User: The target is the DUF4065 domain-containing protein from Aerococcus: MSMEEFASHVLSRAYKKEINITNLQLQKVMYYALKESVLENPALENIAKEIYTEPFQVWRYGPVVPEIYSKFSGFGASSLPTILYKEYDEYKDFNPKIDYLLEQNPFDLVNRSHQEDFWQKNPLNTNYSLEDVING

The starting nanobody, numbered sequentially along its chain, is: QVQLVETGGGLVQAGGSLRLSCAASGNIISIDSAGWFRQAPGKQRELVAAIIDDGSTKYADSVKGRFTISRDNTKGSVYLQMNSLKPEDTAVYYCAALISPPGRPPSVYWGRGTQVTVSS

A model of the two together, with the target as the first chain:
């Protein structure tokens, strides 16, 4: 399990829902899918720990996984190609939150992340632990 | 270190044909899905053709009937046969593929692109 697989899973869900998704939106959907799924169903925390192989960092536009972001930096603000990515059965319990979040305005998600204590109180490039994601 | 390298681009007359090739260099286990994308000046990169791991294909409407994607799993190569080319097909063509390198998670890799120019 990994953050790269989780990103692929989110992109595949976007493809199946026929939703255009940007790099910024991908980062916020991953962040809130992990946070909200674990808060609603704490049994998912063990799976989330296995997913969390690369941390989110505090960035200007909210939490970002730098290695995932850099894979798509060439697209700027354009829609990502999603057709080549695949879904993983191990992540299916995150689908309700992923599917909901994919339909949200990504700038509303950015604004929401700016209201969280961890983002407000830590300098740029600070790593989130998984506990910081869930509880910050 | 996996890299995708496109070859076969160039200048061609309208109505002509080109065959683009995409090869993965480096040590890989598999290529699961692959696609060709193109970007004309001032436009966003768009899907041209994709072939998915079950062998099914998808094409942009503007190229249906003229372009054919295929792959050779024994060589780890992906091809785009482009027939009946039009000036509107002028773009940089990029290969992308879902590749599984040894000891690493599968990921999508992108080539650097090859120029296709179709003159009237």
């Amino acid at each position: 399990m990994s953050m790269e697989e989780f990103a692929s899973h989110v992109l595949s869900r976007a493809y199946k829902k026929e939703i255009n998704i940007t790099n910024l939106q991908l980062q916020k959907v991953m962040y809130y899918a992990l946070k909200e799924s674990v808060l609603e169903n704490p049994a998912l925390e063990n799976i989330a720990k296995e997913i969390y192989t690369e941390p989110f960092q505090v960035w200007r536009y909210g939490p970002v996984v730098p290695e995932i972001y850099s894979k798509f930096s060439g697209f700027g603000a354009s829609s990502l190609p999603t057709i080549l990515y695949k879904e993983y059965d191990e992540y299916k319990d995150f689908n309700p939150k992923i599917d909901y979040l994919l339909e949200q305005n990504p700038f509303d998600l950015v604004n929401r992340s700016h209201q969280e204590d961890f983002w407000q109180k830590n300098p740029l490039n600070t790593n989130y632990s998984l506990e910081d994601v869930i509880n910050g | 270190q996996v890299q995708l390298v496109e070859t076969g681009g160039g200048l061609v007359q309208a109505g002509g044909s080109l065959r683009l090739s995409c090869a993965a260099s480096g040590n890989i286990i598999s290529i699961d899905s692959a696609g060709w994308f193109r970007q004309a000046p001032g436009k966003q990169r768009e899907l041209v053709a994709a072939i998915i791991d079950d062998g099914s294909t998808k094409y942009a409407d503007s190229v249906k009937g003229r372009f054919t994607i295929s792959r050779d799993n024994t060589k780890g190569s992906v091809y785009l046969q482009m027939n009946s080319l039009k000036p509107e097909d002028t773009a940089v063509y990029y290969c992308a593929a879902l590749i599984s390198p040894p000891g690493r998670p599968p990921s999508v890799y992108w080539g650097r692109g090859t120029q296709v120019t179709v003159s009237s």

All structures and binding outcomes here are computed predictions, not measurements.

The first candidate is K58F/S107D. What happens?

Reply: Nanobody K58 in CDR2 rests against target I83, and S107 in CDR3 hydrogen-bonds to target K71. Predicted binding is essentially unchanged. F58 still meets I83 and D107 forms a salt bridge with K71, so similar contacts may simply replace the old ones. Neither edit is kept.

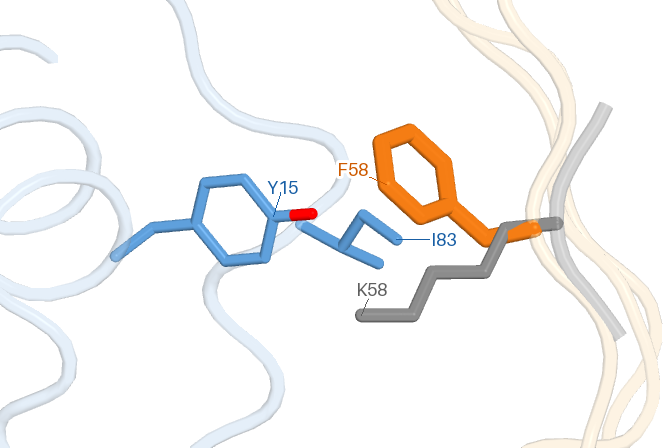
K58F near target Y15 and I83, with the old side chain gray, the new one orange and target residues blue. Only one of the repeated predictions is pictured each time, with dashes for its possible hydrogen bonds; some don't hold up in repeat predictions, and the text doesn't count them.

User: What about G35L in CDR1?

Reply: G35 only grazes target L84. The candidate scores far below the starting design, and its binding pose is uncertain. There is probably no room for leucine where glycine sits.

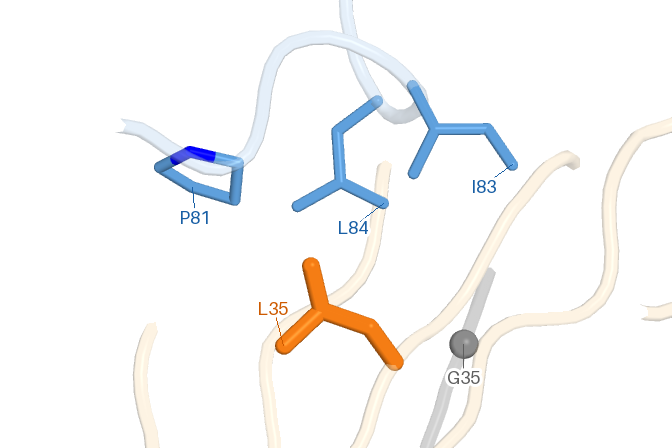
G35L with target P81, I83 and L84.

User: And P101L in CDR3?

Reply: P101 has no consistent contact with the target. The candidate scores about level with the start, which stays. L101 finds no partner either, though nanobody S107 gains a hydrogen bond to target E4 and nanobody S33 loses contact with target L84.

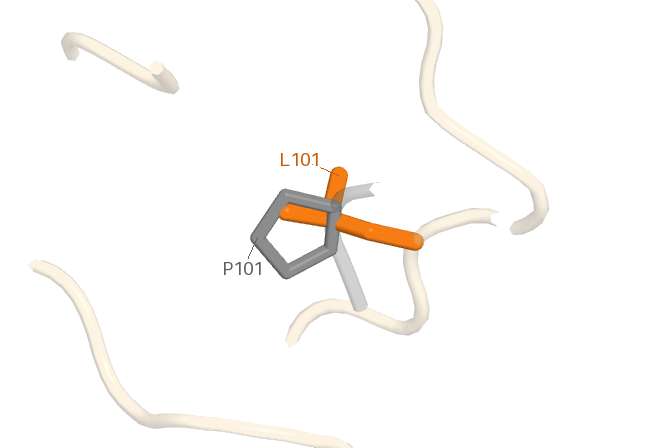
P101L, with no target residue close enough to draw.

User: What does A34D do?

Reply: A34 in CDR1 brushes target L84. Predicted binding is improved, making this the best design so far. D34 itself still hardly reaches L84, but nanobody S33 gains a hydrogen bond to that residue's backbone, and nanobody P105 now meets target S2 and E4. The benefit seems indirect, perhaps through loop positioning.

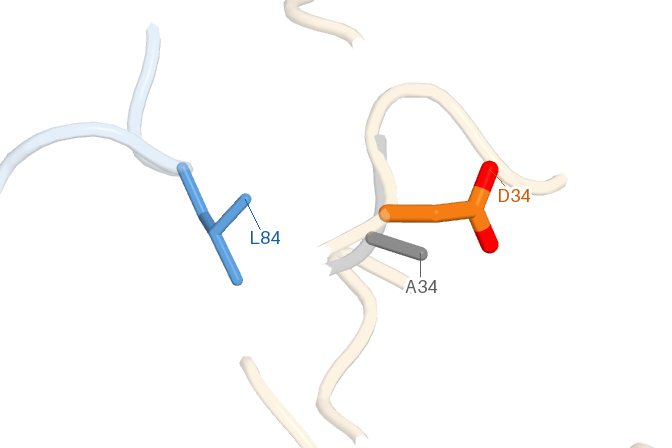
A34D beside target L84.

User: With D34 in place, how does S33N/S107K fare?

Reply: S33 touches target L84 and hydrogen-bonds to its backbone, while S107 bonds to target K71. The pair is computed to be favorable, and both edits are carried forward. N33 bonds to the backbones of target I83 and L84, and K107 forms a salt bridge with target E4.

The pose also shifts. Nanobody F37 and Q44 gain contact with target F75, while the salt bridge from nanobody D32 to target K86 and the contact from nanobody L47 to target I83 disappear. Either edit, or both, could account for the gain.

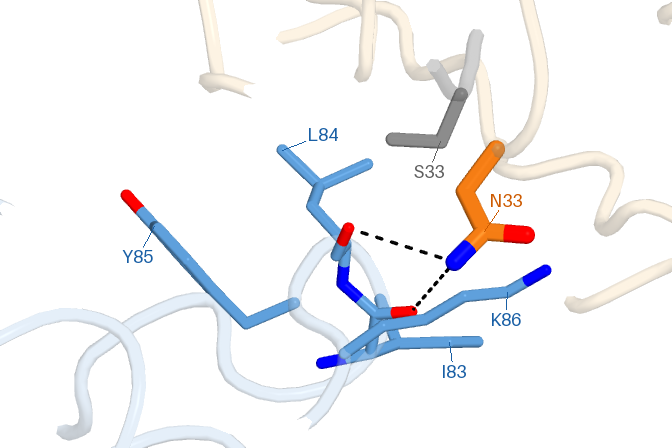
S33N with target I83, L84, Y85 and K86.

User: What does P101L do in this background?

Reply: P101 again lacks a lasting target contact. Predicted binding stays about the same, and proline remains. Leucine makes no steady contact either, suggesting that this position lies outside the interface.

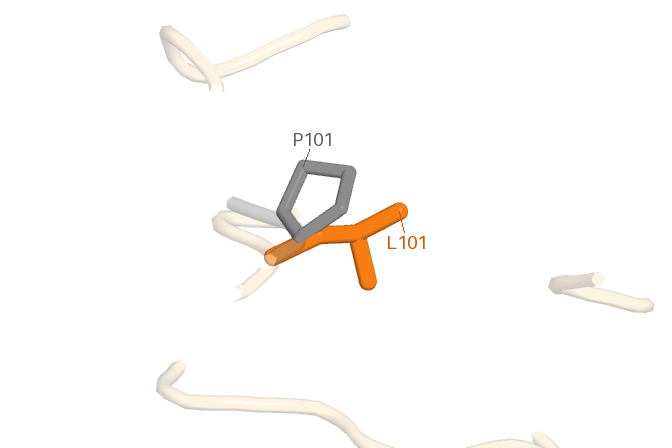
P101L, with no target residue within drawing distance.

User: What if K107D reverses that charge?

Reply: K107 lies against target E4 and pairs with its charge. The candidate is a poorer predicted binder than the best design so far. D107 bridges to target K71 instead, while nanobody N33 loses its bond to target I83, and nanobody F37 and Q44 lose target F75. Pairing with E4 seems to support a better arrangement than pairing with K71.

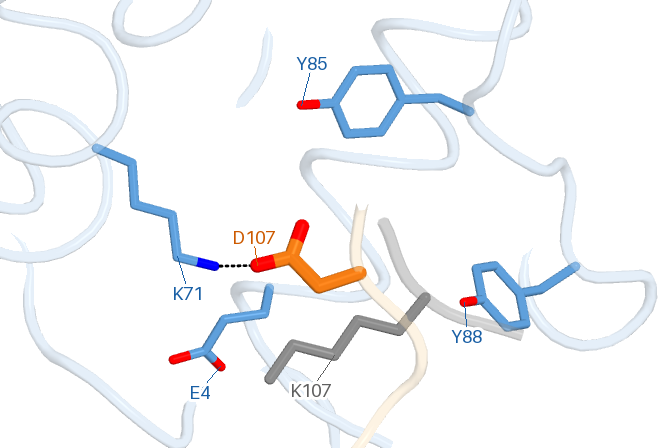
K107D among target E4, K71, Y85 and Y88.

User: How about V108L next door?

Reply: V108 nestles against target L84 and Y85. Predicted binding is sharply reduced. Leucine touches the same pair, and nanobody D32 regains target K86, but N33 loses its bond to target I83 and K107 comes close to the likewise positive target K71. The longer side chain may push a snug interface out of alignment.

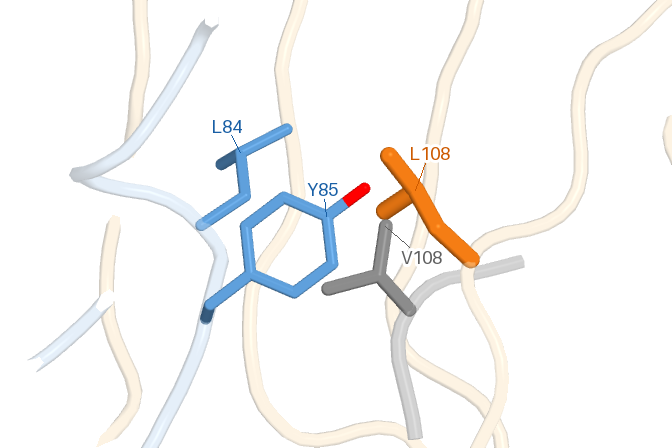
V108L against target L84 and Y85.

User: What comes of N33Q/L98G?

Reply: N33 bonds to the backbone of target I83 and L84, and L98 in CDR3 leans on target K86. This candidate scores far below the best design so far, with no reliable pose. Glutamine may be too long for those bonds, and glycine removes a packing surface, but the two effects cannot be separated.

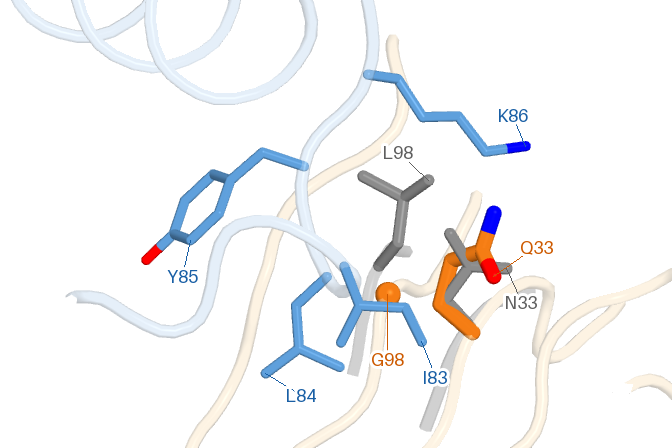
N33Q/L98G with target I83, L84, Y85 and K86.

User: And P105D?

Reply: P105 in CDR3 sits against target Y88. The edit is computed to be strongly unfavorable. D105 lands near target E5 and E90, both also negative. Nanobody D53 loses its salt bridge to target K86, and N33 its bond to target L84. Charge repulsion is a likely cause, possibly compounded by losing proline's rigidity.

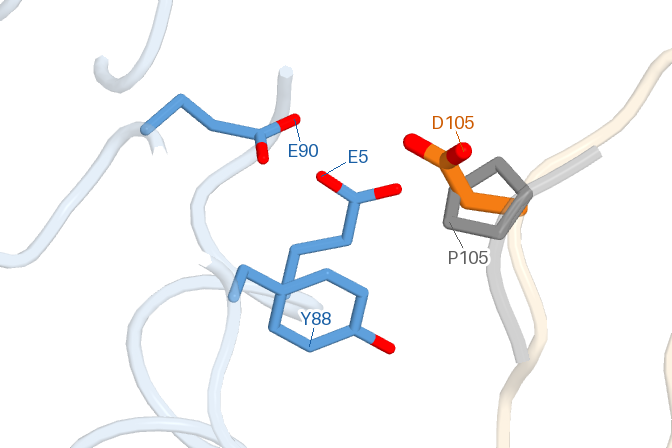
P105D near target E5, Y88 and E90.

User: What does K58I change?

Reply: K58 contacts target I83. With isoleucine, predicted binding is reduced. I58 still touches I83, so the contacts do not explain the drop. Extra hydrophobicity here brings no evident benefit, as the earlier candidate with F58 also suggests.

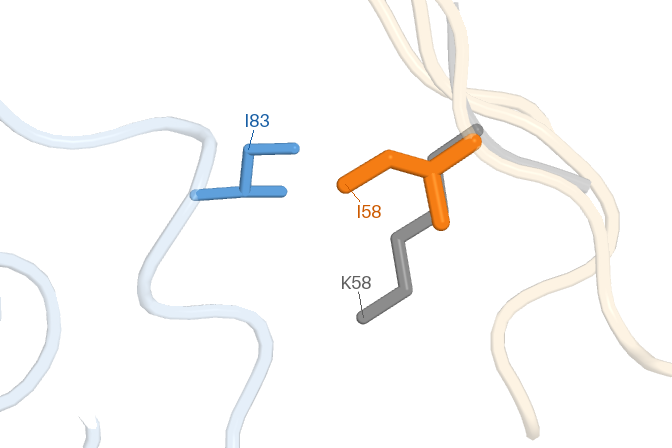
K58I beside target I83.

User: And I52V, also in CDR2?

Reply: I52 is another neighbor of target I83. The candidate scores on a par with the best design so far, which keeps isoleucine. Valine preserves the contact, so the extra carbon appears dispensable.

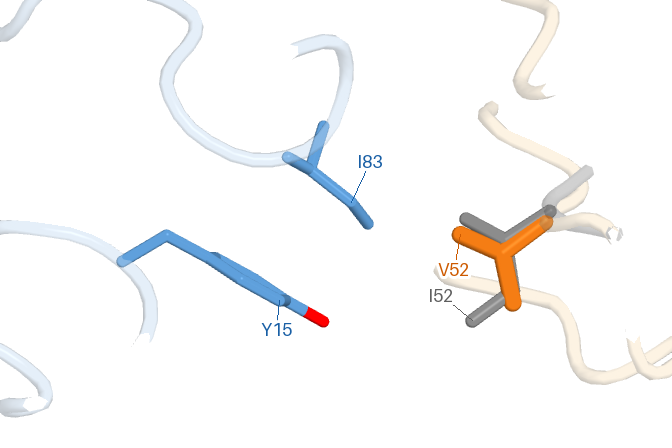
I52V with target Y15 and I83.

User: What happens with D34S?

Reply: D34 makes only glancing contact with target L84. The candidate is a better predicted binder and becomes the best design so far. Serine is just as peripheral, but nanobody D32 recovers its salt bridge with target K86, while N33 gives up its bond to L84. Since aspartate outscores alanine and serine now outscores aspartate, a small polar residue may help position the loop without needing a charge.

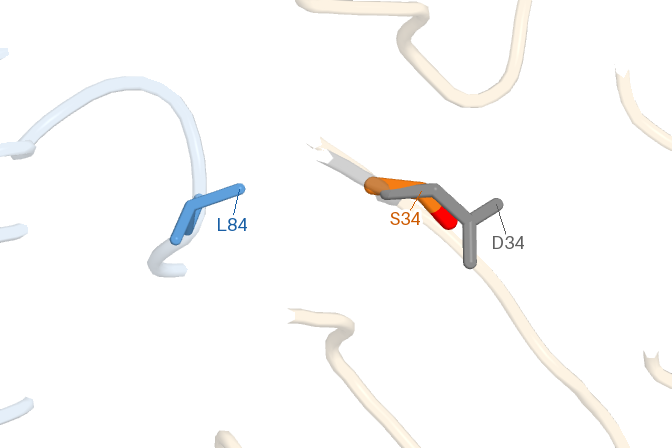
D34S next to target L84.

User: With S34 carried forward, what about N33D?

Reply: N33 bonds to the backbone of target I83 and touches target L84. Predicted binding is greatly reduced. D33 keeps the L84 contact and forms a salt bridge with target K86, but nanobody D32 loses its own. The bridge apparently just changes hands, and aspartate lacks the amide that lets asparagine donate a hydrogen bond to backbone oxygen.

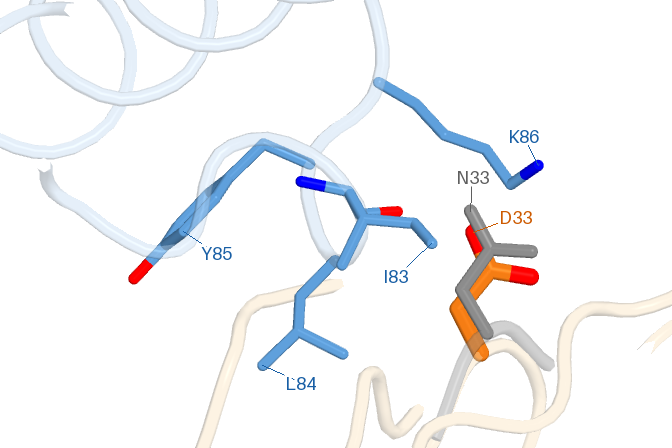
N33D with target I83, L84, Y85 and K86.

User: How does A50D fare?

Reply: A50 in CDR2 lies against target I83. The candidate scores far below the best design so far, and the prediction cannot place it confidently. Burying a larger, charged group against isoleucine is probably costly.

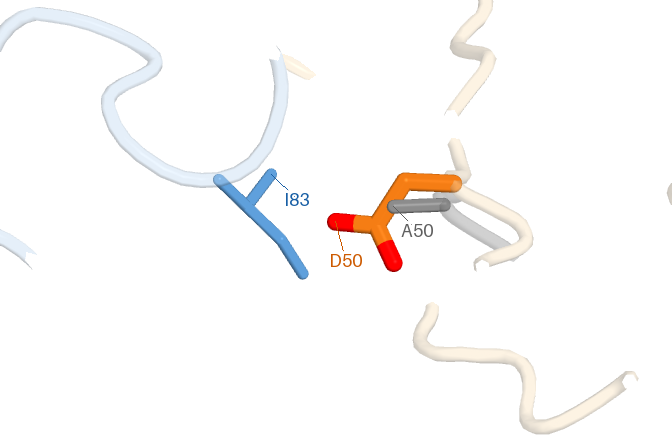
A50D facing target I83.

User: What about D32E?

Reply: D32 in CDR1 forms a salt bridge with target K86. The edit is computed to be unfavorable. Glutamate keeps the bridge, so the contacts offer no explanation, although its longer, more flexible side chain may fit less well.

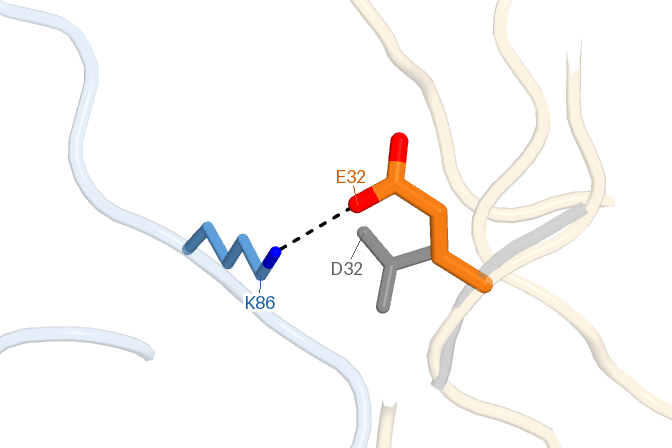
D32E beside target K86.

User: And D32W?

Reply: This replaces the same partner of target K86 with a bulky aromatic, giving a much poorer predicted binder. W32 makes no stable target contact, and nanobody D53 also loses its bridge to K86, although nanobody P106 now touches that lysine. Losing both charge pairs probably contributes, and tryptophan's bulk may disturb the loop.

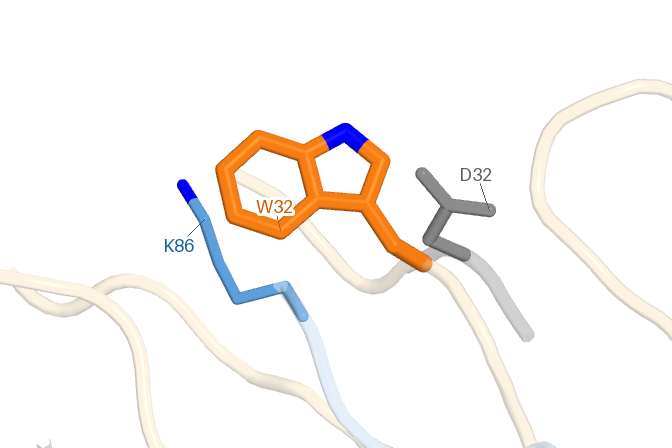
D32W near target K86.

User: Which design is best overall, and what does this target want?

Reply: The best carries S33N/A34S/S107K and scores far above the start, with a confidently predicted interface: QVQLVETGGGLVQAGGSLRLSCAASGNIISIDNSGWFRQAPGKQRELVAAIIDDGSTKYADSVKGRFTISRDNTKGSVYLQMNSLKPEDTAVYYCAALISPPGRPPKVYWGRGTQVTVSS

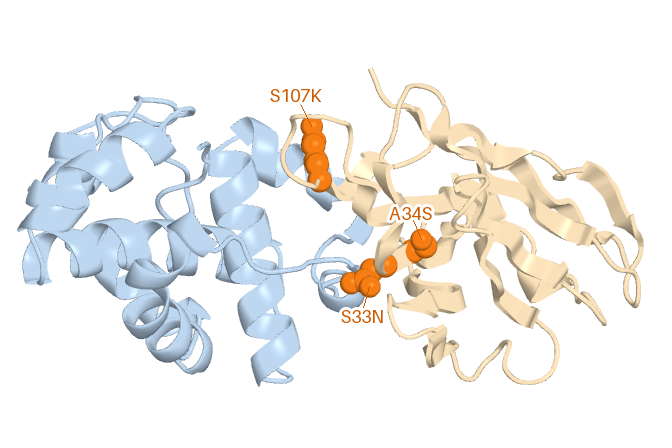
The final complex, with the target pale blue, the nanobody pale orange and side chains that differ from the start as orange spheres.

The predictions favor close packing around target F75, P81, I83, L84 and Y85. Nanobody framework residues F37 and W110 cover F75 and P81, with Q44 and R45 alongside, though none of these is varied. Nanobody A50, I52 and K58 surround target I83, and V108 meets target L84 and Y85. The favored side chains are small at 35 and 50, valine at 108, isoleucine or valine at 52, and lysine over isoleucine at 58.

Around this patch, the predictions favor matched polar partners. Nanobody N33 bonds to the target I83 backbone, with serine beside it at 34. Nanobody D32 and D53 pair with target K86, which L98 also touches, and K107 pairs with target E4.

They disfavor extra bulk at nanobody positions 32, 35 and 108, and aspartate at 33, 50 or 105, the last facing target E5 and E90. A new salt bridge is no guarantee of better predicted binding when it displaces existing contacts.